# Design review: a minibinder for a DUF1857 family protein

The target is a DUF1857 family protein, and the sequence shown may be one domain of it.

Target sequence: MKFRSVPPQSERIYVLDAKNRPVEVFDRSEWSRWMAENDLVFRRTLLEEAGVTVTTRFRGVADAKTGEPALFVTRIAGMQAPEENESYGASTLAEALERHESIVQKILRMLTGR

Starting binder sequence: SRRRARRLDRRFRRLLASHPPRSPADRLLARIFDRIMEELRALLREIEAAGGPSEDERAHVRYLERRLRFLVRLRARSVRRARR

Predicted structure:
Amino acid sequence: MKFRSVPPQSERIYVLDAKNRPVEVFDRSEWSRWMAENDLVFRRTLLEEAGVTVTTRFRGVADAKTGEPALFVTRIAGMQAPEENESYGASTLAEALERHESIVQKILRMLTGR
Amino acid sequence: SRRRARRLDRRFRRLLASHPPRSPADRLLARIFDRIMEELRALLREIEAAGGPSEDERAHVRYLERRLRFLVRLRARSVRRARR
């Protein structure tokens, strides 16, 4: 069976099974409902004294043209320079959480002037 | 555990005593350490009151401890640099 890419930059859409593994779905209404009804944030680190937050969440959308979907996103918010408020993609929850810790460590190092 | 938390706190305090924080960045790091230590202690208290940790709570304790160890390492590096 062939899979068809419906708009080229349109996204394949995913939900999570009971073990937080991505499962592709094809009904956008069901996807939208699932996304609205579930807690998509897996980790949030608040560096309140610096006004910085790092959040890892399920995005549920992947670029149909690339091989490995980046279904989890880690986002930095609250850095003074806008270019430092970056986002990073990961294809599994374990990868995303490992990235989350690495990012927090980088921010802490930056805050000490290192 | 409460024992590990006390050791991390003592290590950080010794580093502060040997070389007091001079910059706003150093003082900010110390505040971050104190807040995370308070969070860890509160979590450990709740775990004790509940009779033991859930799997999620164990993971959270390890996460907070890892963060505190990293902050200790950053302070230790700052102290070494200041001695040059």

Nothing here was measured in a lab: the structures are computed, and each effect was called from how a structure prediction model scored the interface.

## Trial 1: R31E

R31 sits on the binder's second helix. In the starting design, the first baseline, it made only marginal contact with the target's E49. The change swapped its positive charge for a negative one.

In the R31E variant, predicted recognition of the target was poorer, so the baseline stayed as it was. The model did not settle on a reliable placement for the variant, so its new contacts cannot be read. A likely reason is charge: a glutamate here would face the acidic E49, where like charges repel.

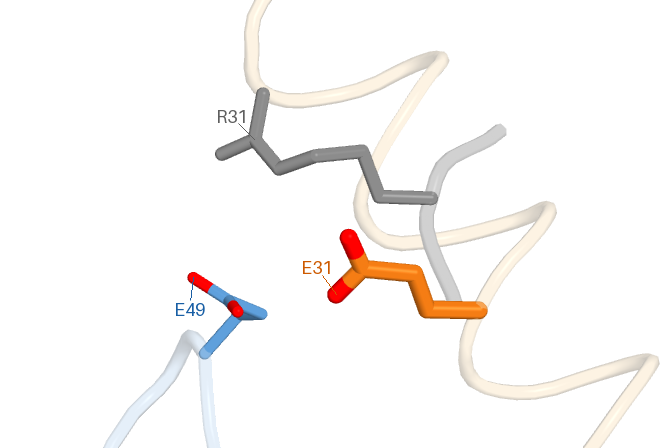
Close-up of R31E on the binder, with the target's E49 drawn; the old side chain is gray, the new one orange and the target's residues blue. In every panel, a dashed line is a polar contact in that particular model; the text follows the consensus of the predictions, so the two can differ.

## Trial 2: L71R

L71, on the binder's third helix, rested against L108 of the target, one greasy side chain on another. The change put a long, positively charged arginine in its place.

If L71R went ahead, the baseline was predicted to remain the better binder of the target, and it was kept. The variant's pose was too uncertain to show what R71 would touch. The probable problem is polarity, since a charged group gains little from leucine and pays a cost when it is buried beside one.

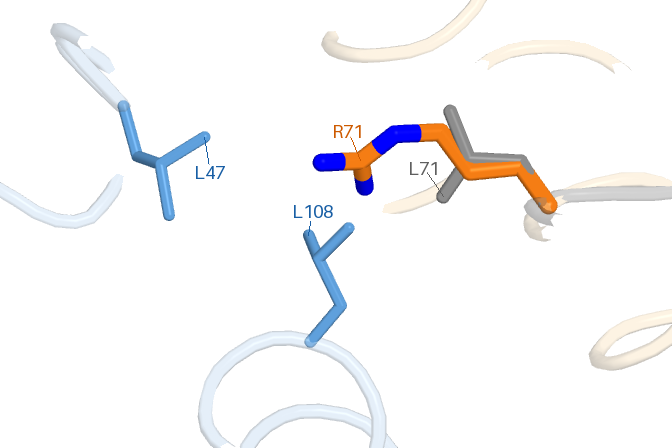
Close-up of L71R on the binder, laid onto the earlier design's pose, with the target's L47 and L108 drawn.

## Trial 3: L28T

L28, on the binder's second helix, lay against the target's E49 and L111. Threonine is shorter and more polar, so this change trimmed a hydrophobic side chain.

The comment attached to L28T is that, by prediction, it seems not to matter for binding. The baseline was left unchanged. T28 still touched E49 but no longer reached L111. The lost contact was probably worth little on its own, or was offset by something the contacts don't show.

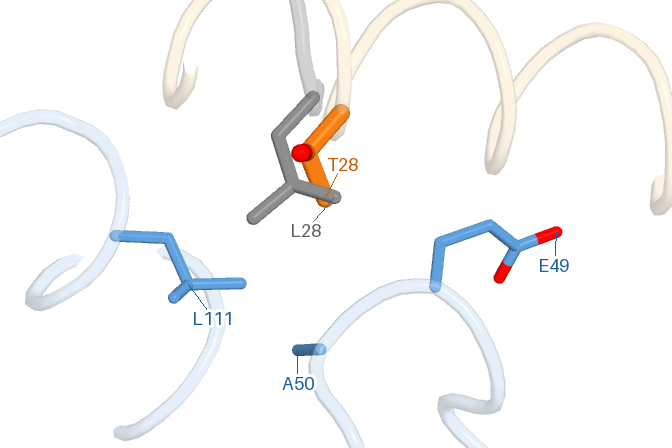
Close-up of L28T on the binder, with the target's E49, A50 and L111 drawn.

## Trial 4: F70W

F70, on the binder's third helix, packed its aromatic ring among Q105, L108 and R109 of the target. Tryptophan keeps the aromatic character but is considerably larger.

In the F70W variant, modelled recognition of the target was poorer, and the baseline kept its phenylalanine. No dependable pose emerged, so the fate of those three contacts is unknown. Size is the likeliest explanation, because the change kept an aromatic ring and added bulk.

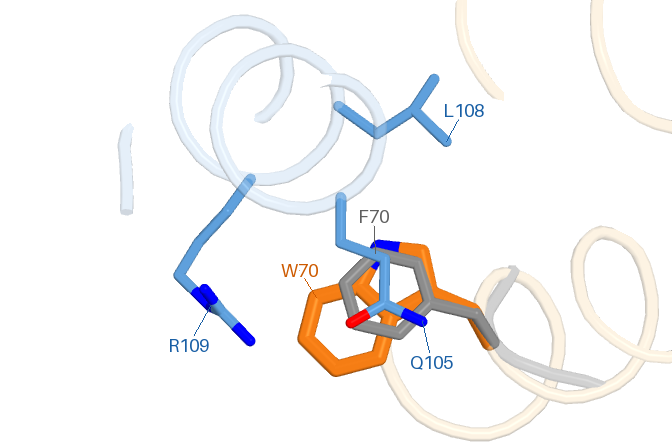
Close-up of F70W on the binder, laid onto the earlier design's pose, with the target's Q105, L108 and R109 drawn.

## Trial 5: L71M

This change returned to position 71, where the baseline's leucine rested on the target's L108. Methionine is also hydrophobic, but its side chain is longer, unbranched and more flexible.

If L71M went ahead, the baseline was predicted to be outperformed by a wide margin as a binder of the target. L71M was therefore carried forward into a new baseline. M71 still packed on L108. Elsewhere, the binder's Y63 gained contacts with the target's L97 and E98, including a hydrogen bond to E98. The flexible side chain may have let the helix settle slightly differently, bringing Y63 into play, though the contacts don't prove that link.

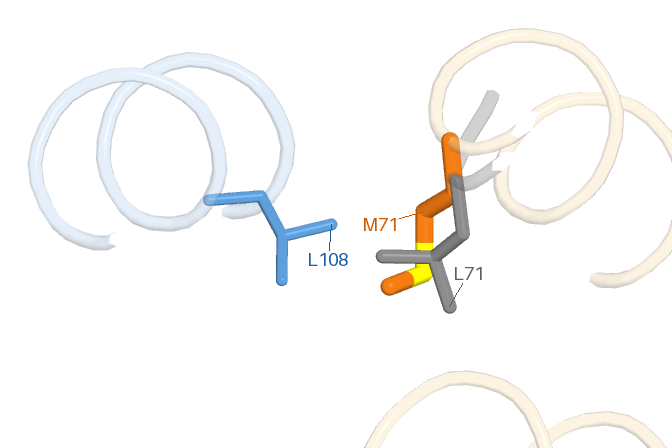
Close-up of L71M on the binder, with the target's L108 drawn.

## Trial 6: R22F

R22 lies in a loop of the binder and had no lasting contact with the target. The change replaced a charged, water-loving side chain with a large hydrophobic ring.

The comment attached to R22F is that it seems to hurt binding badly, by prediction. The baseline was retained. The model could not place the variant with any assurance, and the old residue had no contact to lose, so the contacts don't explain the size of the drop. An exposed greasy ring is a general liability, but that is only a possible cause.

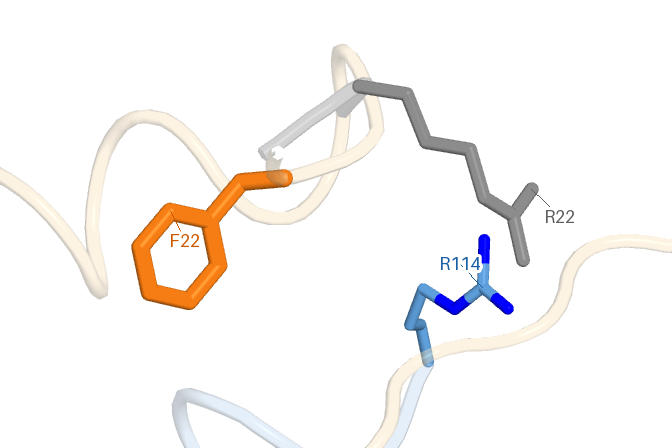
Close-up of R22F on the binder, laid onto the earlier design's pose, with the target's R114 drawn.

## Trial 7: D26N

D26 sits on the binder's second helix, with no steady contact to the target in the baseline. Asparagine is nearly the same size, so the change mainly removed a negative charge.

In the D26N variant, predicted recognition of the target was much poorer, and D26 was kept. The variant's placement was unreliable, so no new contacts can be described. The lost charge may matter through attraction to the basic R114 of the target, but the baseline showed no such contact, and the cause remains open.

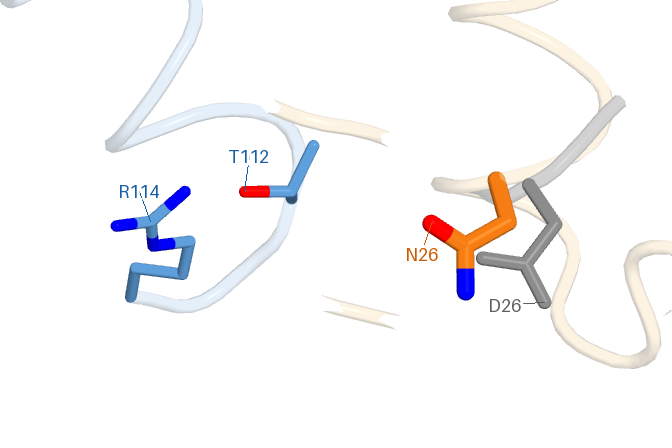
Close-up of D26N on the binder, with the target's T112 and R114 drawn.

## Trial 8: F70N

Position 70 came up again, with the baseline's F70 still packed on the target's Q105, L108 and R109. Asparagine is small and polar and has no aromatic ring.

If F70N went ahead, the baseline was predicted to be by far the better binder of the target, so it was not replaced. The variant gave no trustworthy pose. The probable reason is the loss of hydrophobic surface, as asparagine cannot cover L108 the way a phenyl ring does.

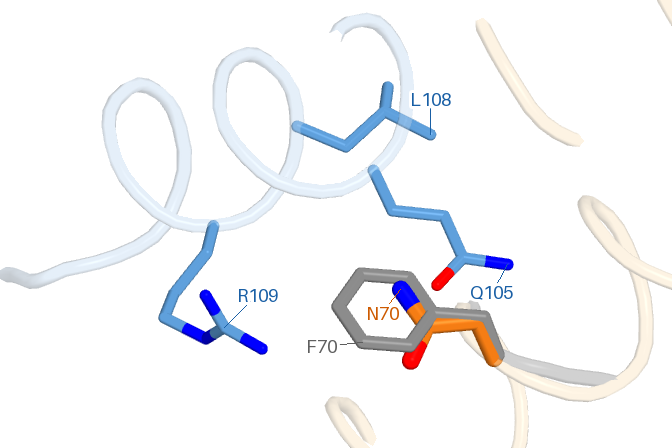
Close-up of F70N on the binder, laid onto the earlier design's pose, with the target's Q105, L108 and R109 drawn.

## Trial 9: L29I

L29, on the binder's second helix, packed on the target's T112. Isoleucine has the same atoms and similar greasiness, but it branches closer to the helix backbone.

The comment attached to L29I is that it seems to hurt binding, by prediction, so the baseline held. I29 still packed on T112, while the changes appeared elsewhere. The binder's D26 gained a salt bridge with R114, and Y63 a hydrogen bond to T45. Against that, I32 lost L108, and Y63 lost L97 and its hydrogen bond to E98. The altered shape may have shifted the helix enough to trade good contacts for less useful ones.

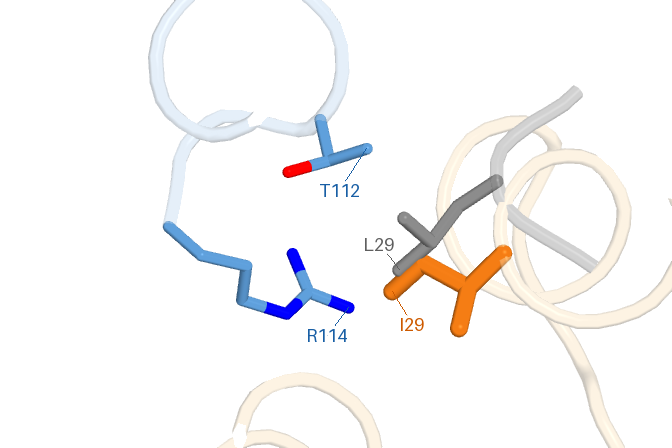
Close-up of L29I on the binder, with the target's T112 and R114 drawn.

## Trial 10: S78R

S78, on the binder's third helix, made no steady contact with the target. Arginine is far longer and carries a positive charge.

In the S78R variant, predicted recognition of the target was much better, and the change joined L71M in the baseline. R78 packed on T112, and its side chain made a hydrogen bond to that residue's backbone. L28 regained contact with L111, and Y63 gained a hydrogen bond to the backbone of E98, while R66 no longer packed on E101. Added reach is the simplest explanation: a short serine could not span the gap.

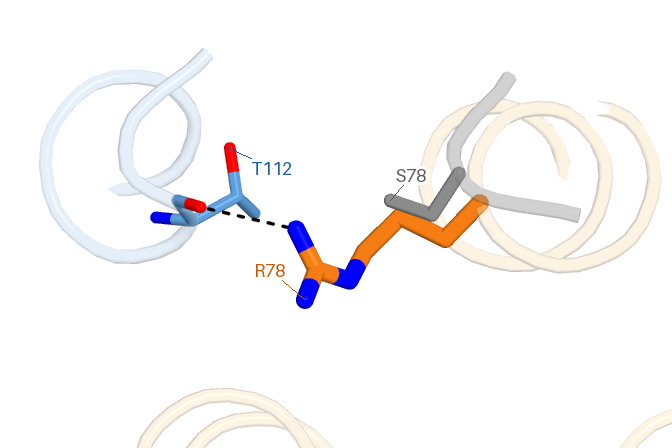
Close-up of S78R on the binder, with the target's T112 drawn.

## Trial 11: I36Q

I36, on the binder's second helix, had no steady contact with the target. The change exchanged a hydrophobic side chain for a polar one able to form hydrogen bonds.

If I36Q went ahead, the baseline was predicted to be outperformed as a binder of the target. The change was carried forward alongside L71M and S78R. The side chain of Q36 made a hydrogen bond to the backbone of L46, on a target strand. L28 also came to touch A50, and R67 to touch T45. The new polar contact is the likely source of the gain, as isoleucine's side chain cannot hydrogen-bond.

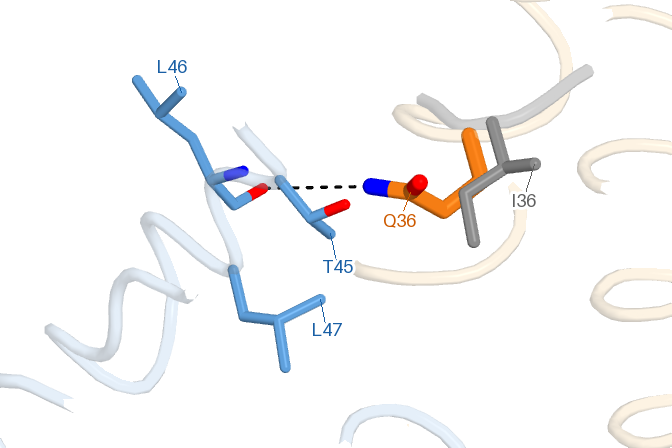
Close-up of I36Q on the binder, with the target's T45, L46 and L47 drawn.

## Trial 12: D56E

D56, on the binder's third helix, only grazed N20 and R43 of the target. Glutamate keeps the negative charge and adds a little length.

The comment attached to D56E is that it seems not to matter for binding, by prediction, and the baseline was unchanged. E56 made only a slight contact with N20. Conserved charge at the interface's edge probably left little to gain or lose.

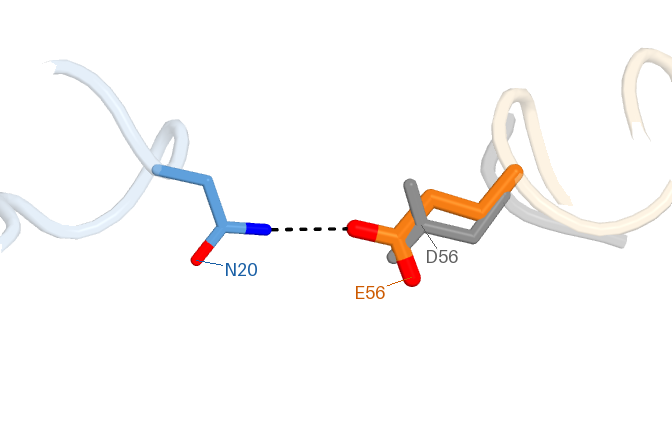
Close-up of D56E on the binder, with the target's N20 drawn.

## Trial 13: R78A

This change revisited R78, whose side chain hydrogen-bonded to the backbone of the target's T112. Alanine removed nearly all of that side chain, and its charge.

In the R78A variant, predicted recognition of the target was about intact, and the baseline kept R78. A78 had no steady target contact, and L28 lost its touch on A50. The hydrogen bond was therefore probably not essential once Q36 was present, even though S78R had come with a large predicted gain earlier.

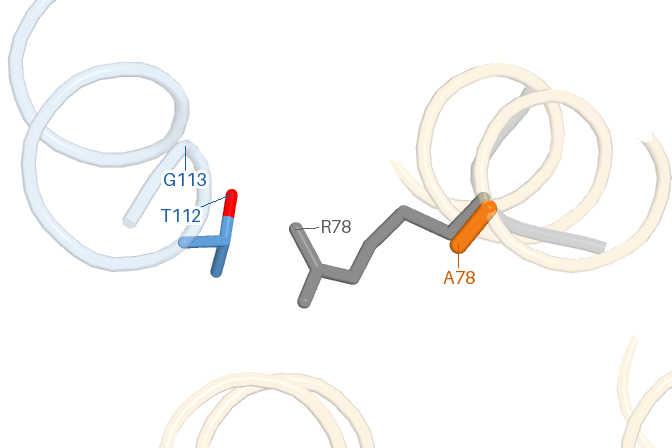
Close-up of R78A on the binder, with the target's T112 and G113 drawn.

## Trial 14: L28M

In the baseline, L28 lay against the target's E49, A50 and L111. Methionine stays hydrophobic while being longer and more flexible.

If L28M went ahead, the baseline was predicted to be roughly matched as a binder of the target, so it was not replaced. M28 held E49 and A50 but lost L111. As with threonine here, the contact with L111 seems dispensable.

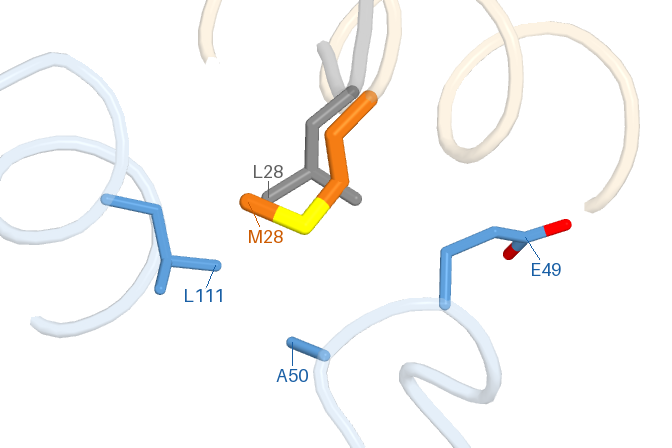
Close-up of L28M on the binder, with the target's E49, A50 and L111 drawn.

## Trial 15: R31H

R31 now packed on the target's E49. Histidine is shorter and usually carries little positive charge at neutral pH.

The comment attached to R31H is that it seems not to matter for binding, by prediction, and R31 stayed in the baseline. H31 still packed on E49. A full positive charge is probably not needed here, whereas glutamate's negative charge was a poor match.

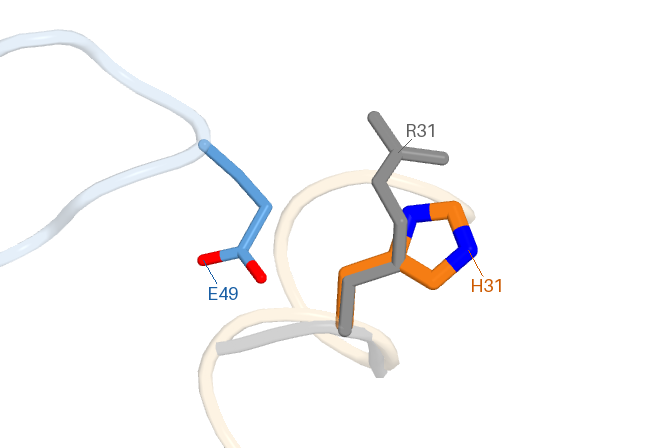
Close-up of R31H on the binder, with the target's E49 drawn.

## Trial 16: F70W

Tryptophan was tried again at position 70, now in a baseline carrying L71M, S78R and I36Q. F70 still packed on the target's Q105, L108 and R109.

In the F70W variant, predicted recognition of the target was poorer, and F70 was kept. W70 touched the same three residues, but L28 lost A50, R67 lost T45 and L74 lost L108. The larger ring may have disturbed its surroundings.

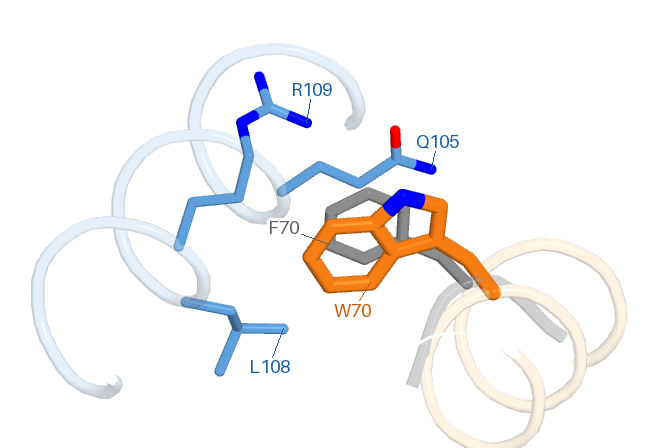
Close-up of F70W on the binder, with the target's Q105, L108 and R109 drawn.

## The final design

The best design carries L71M, S78R and I36Q, and is predicted to be far better than the start, with a confidently modelled interface.

Final binder sequence: SRRRARRLDRRFRRLLASHPPRSPADRLLARIFDRQMEELRALLREIEAAGGPSEDERAHVRYLERRLRFMVRLRARRVRRARR

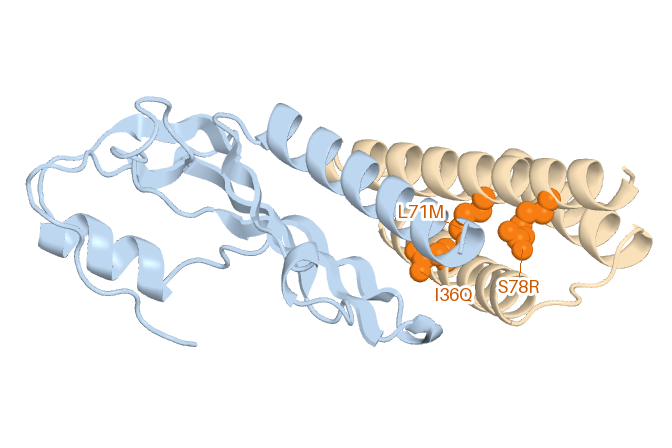
The whole final complex, with the target pale blue, the binder pale orange and the side chains that differ from the start shown as orange spheres.

## What this target wants from a binder

The predictions favor a two-helix face with a hydrophobic core against the target's L108. Position 70 favors phenylalanine: asparagine was much poorer, and tryptophan was poorer in two baselines. Position 71 wants a flexible hydrophobic side chain, with methionine favored over leucine and arginine best avoided. Leucine was preferred to isoleucine at position 29, while position 28 tolerated leucine, methionine or threonine.

Around that core, the target's acidic E48, E49, E98 and E101 suit basic partners. In the final model, R35, R66 and R67 form salt bridges there, though none was tested by a change. Y63 also contacts E98 and E101, and was likewise untested. At position 31, arginine and histidine were equivalent, but glutamate was poorer.

At position 36, a polar side chain that can reach the backbone of L46 is favored. Arginine at 78 helped when introduced, yet alanine later did about as well, so its value is uncertain. Finally, the predictions favor keeping D26 and R22: asparagine and phenylalanine, respectively, were much poorer there, for reasons the contacts don't settle.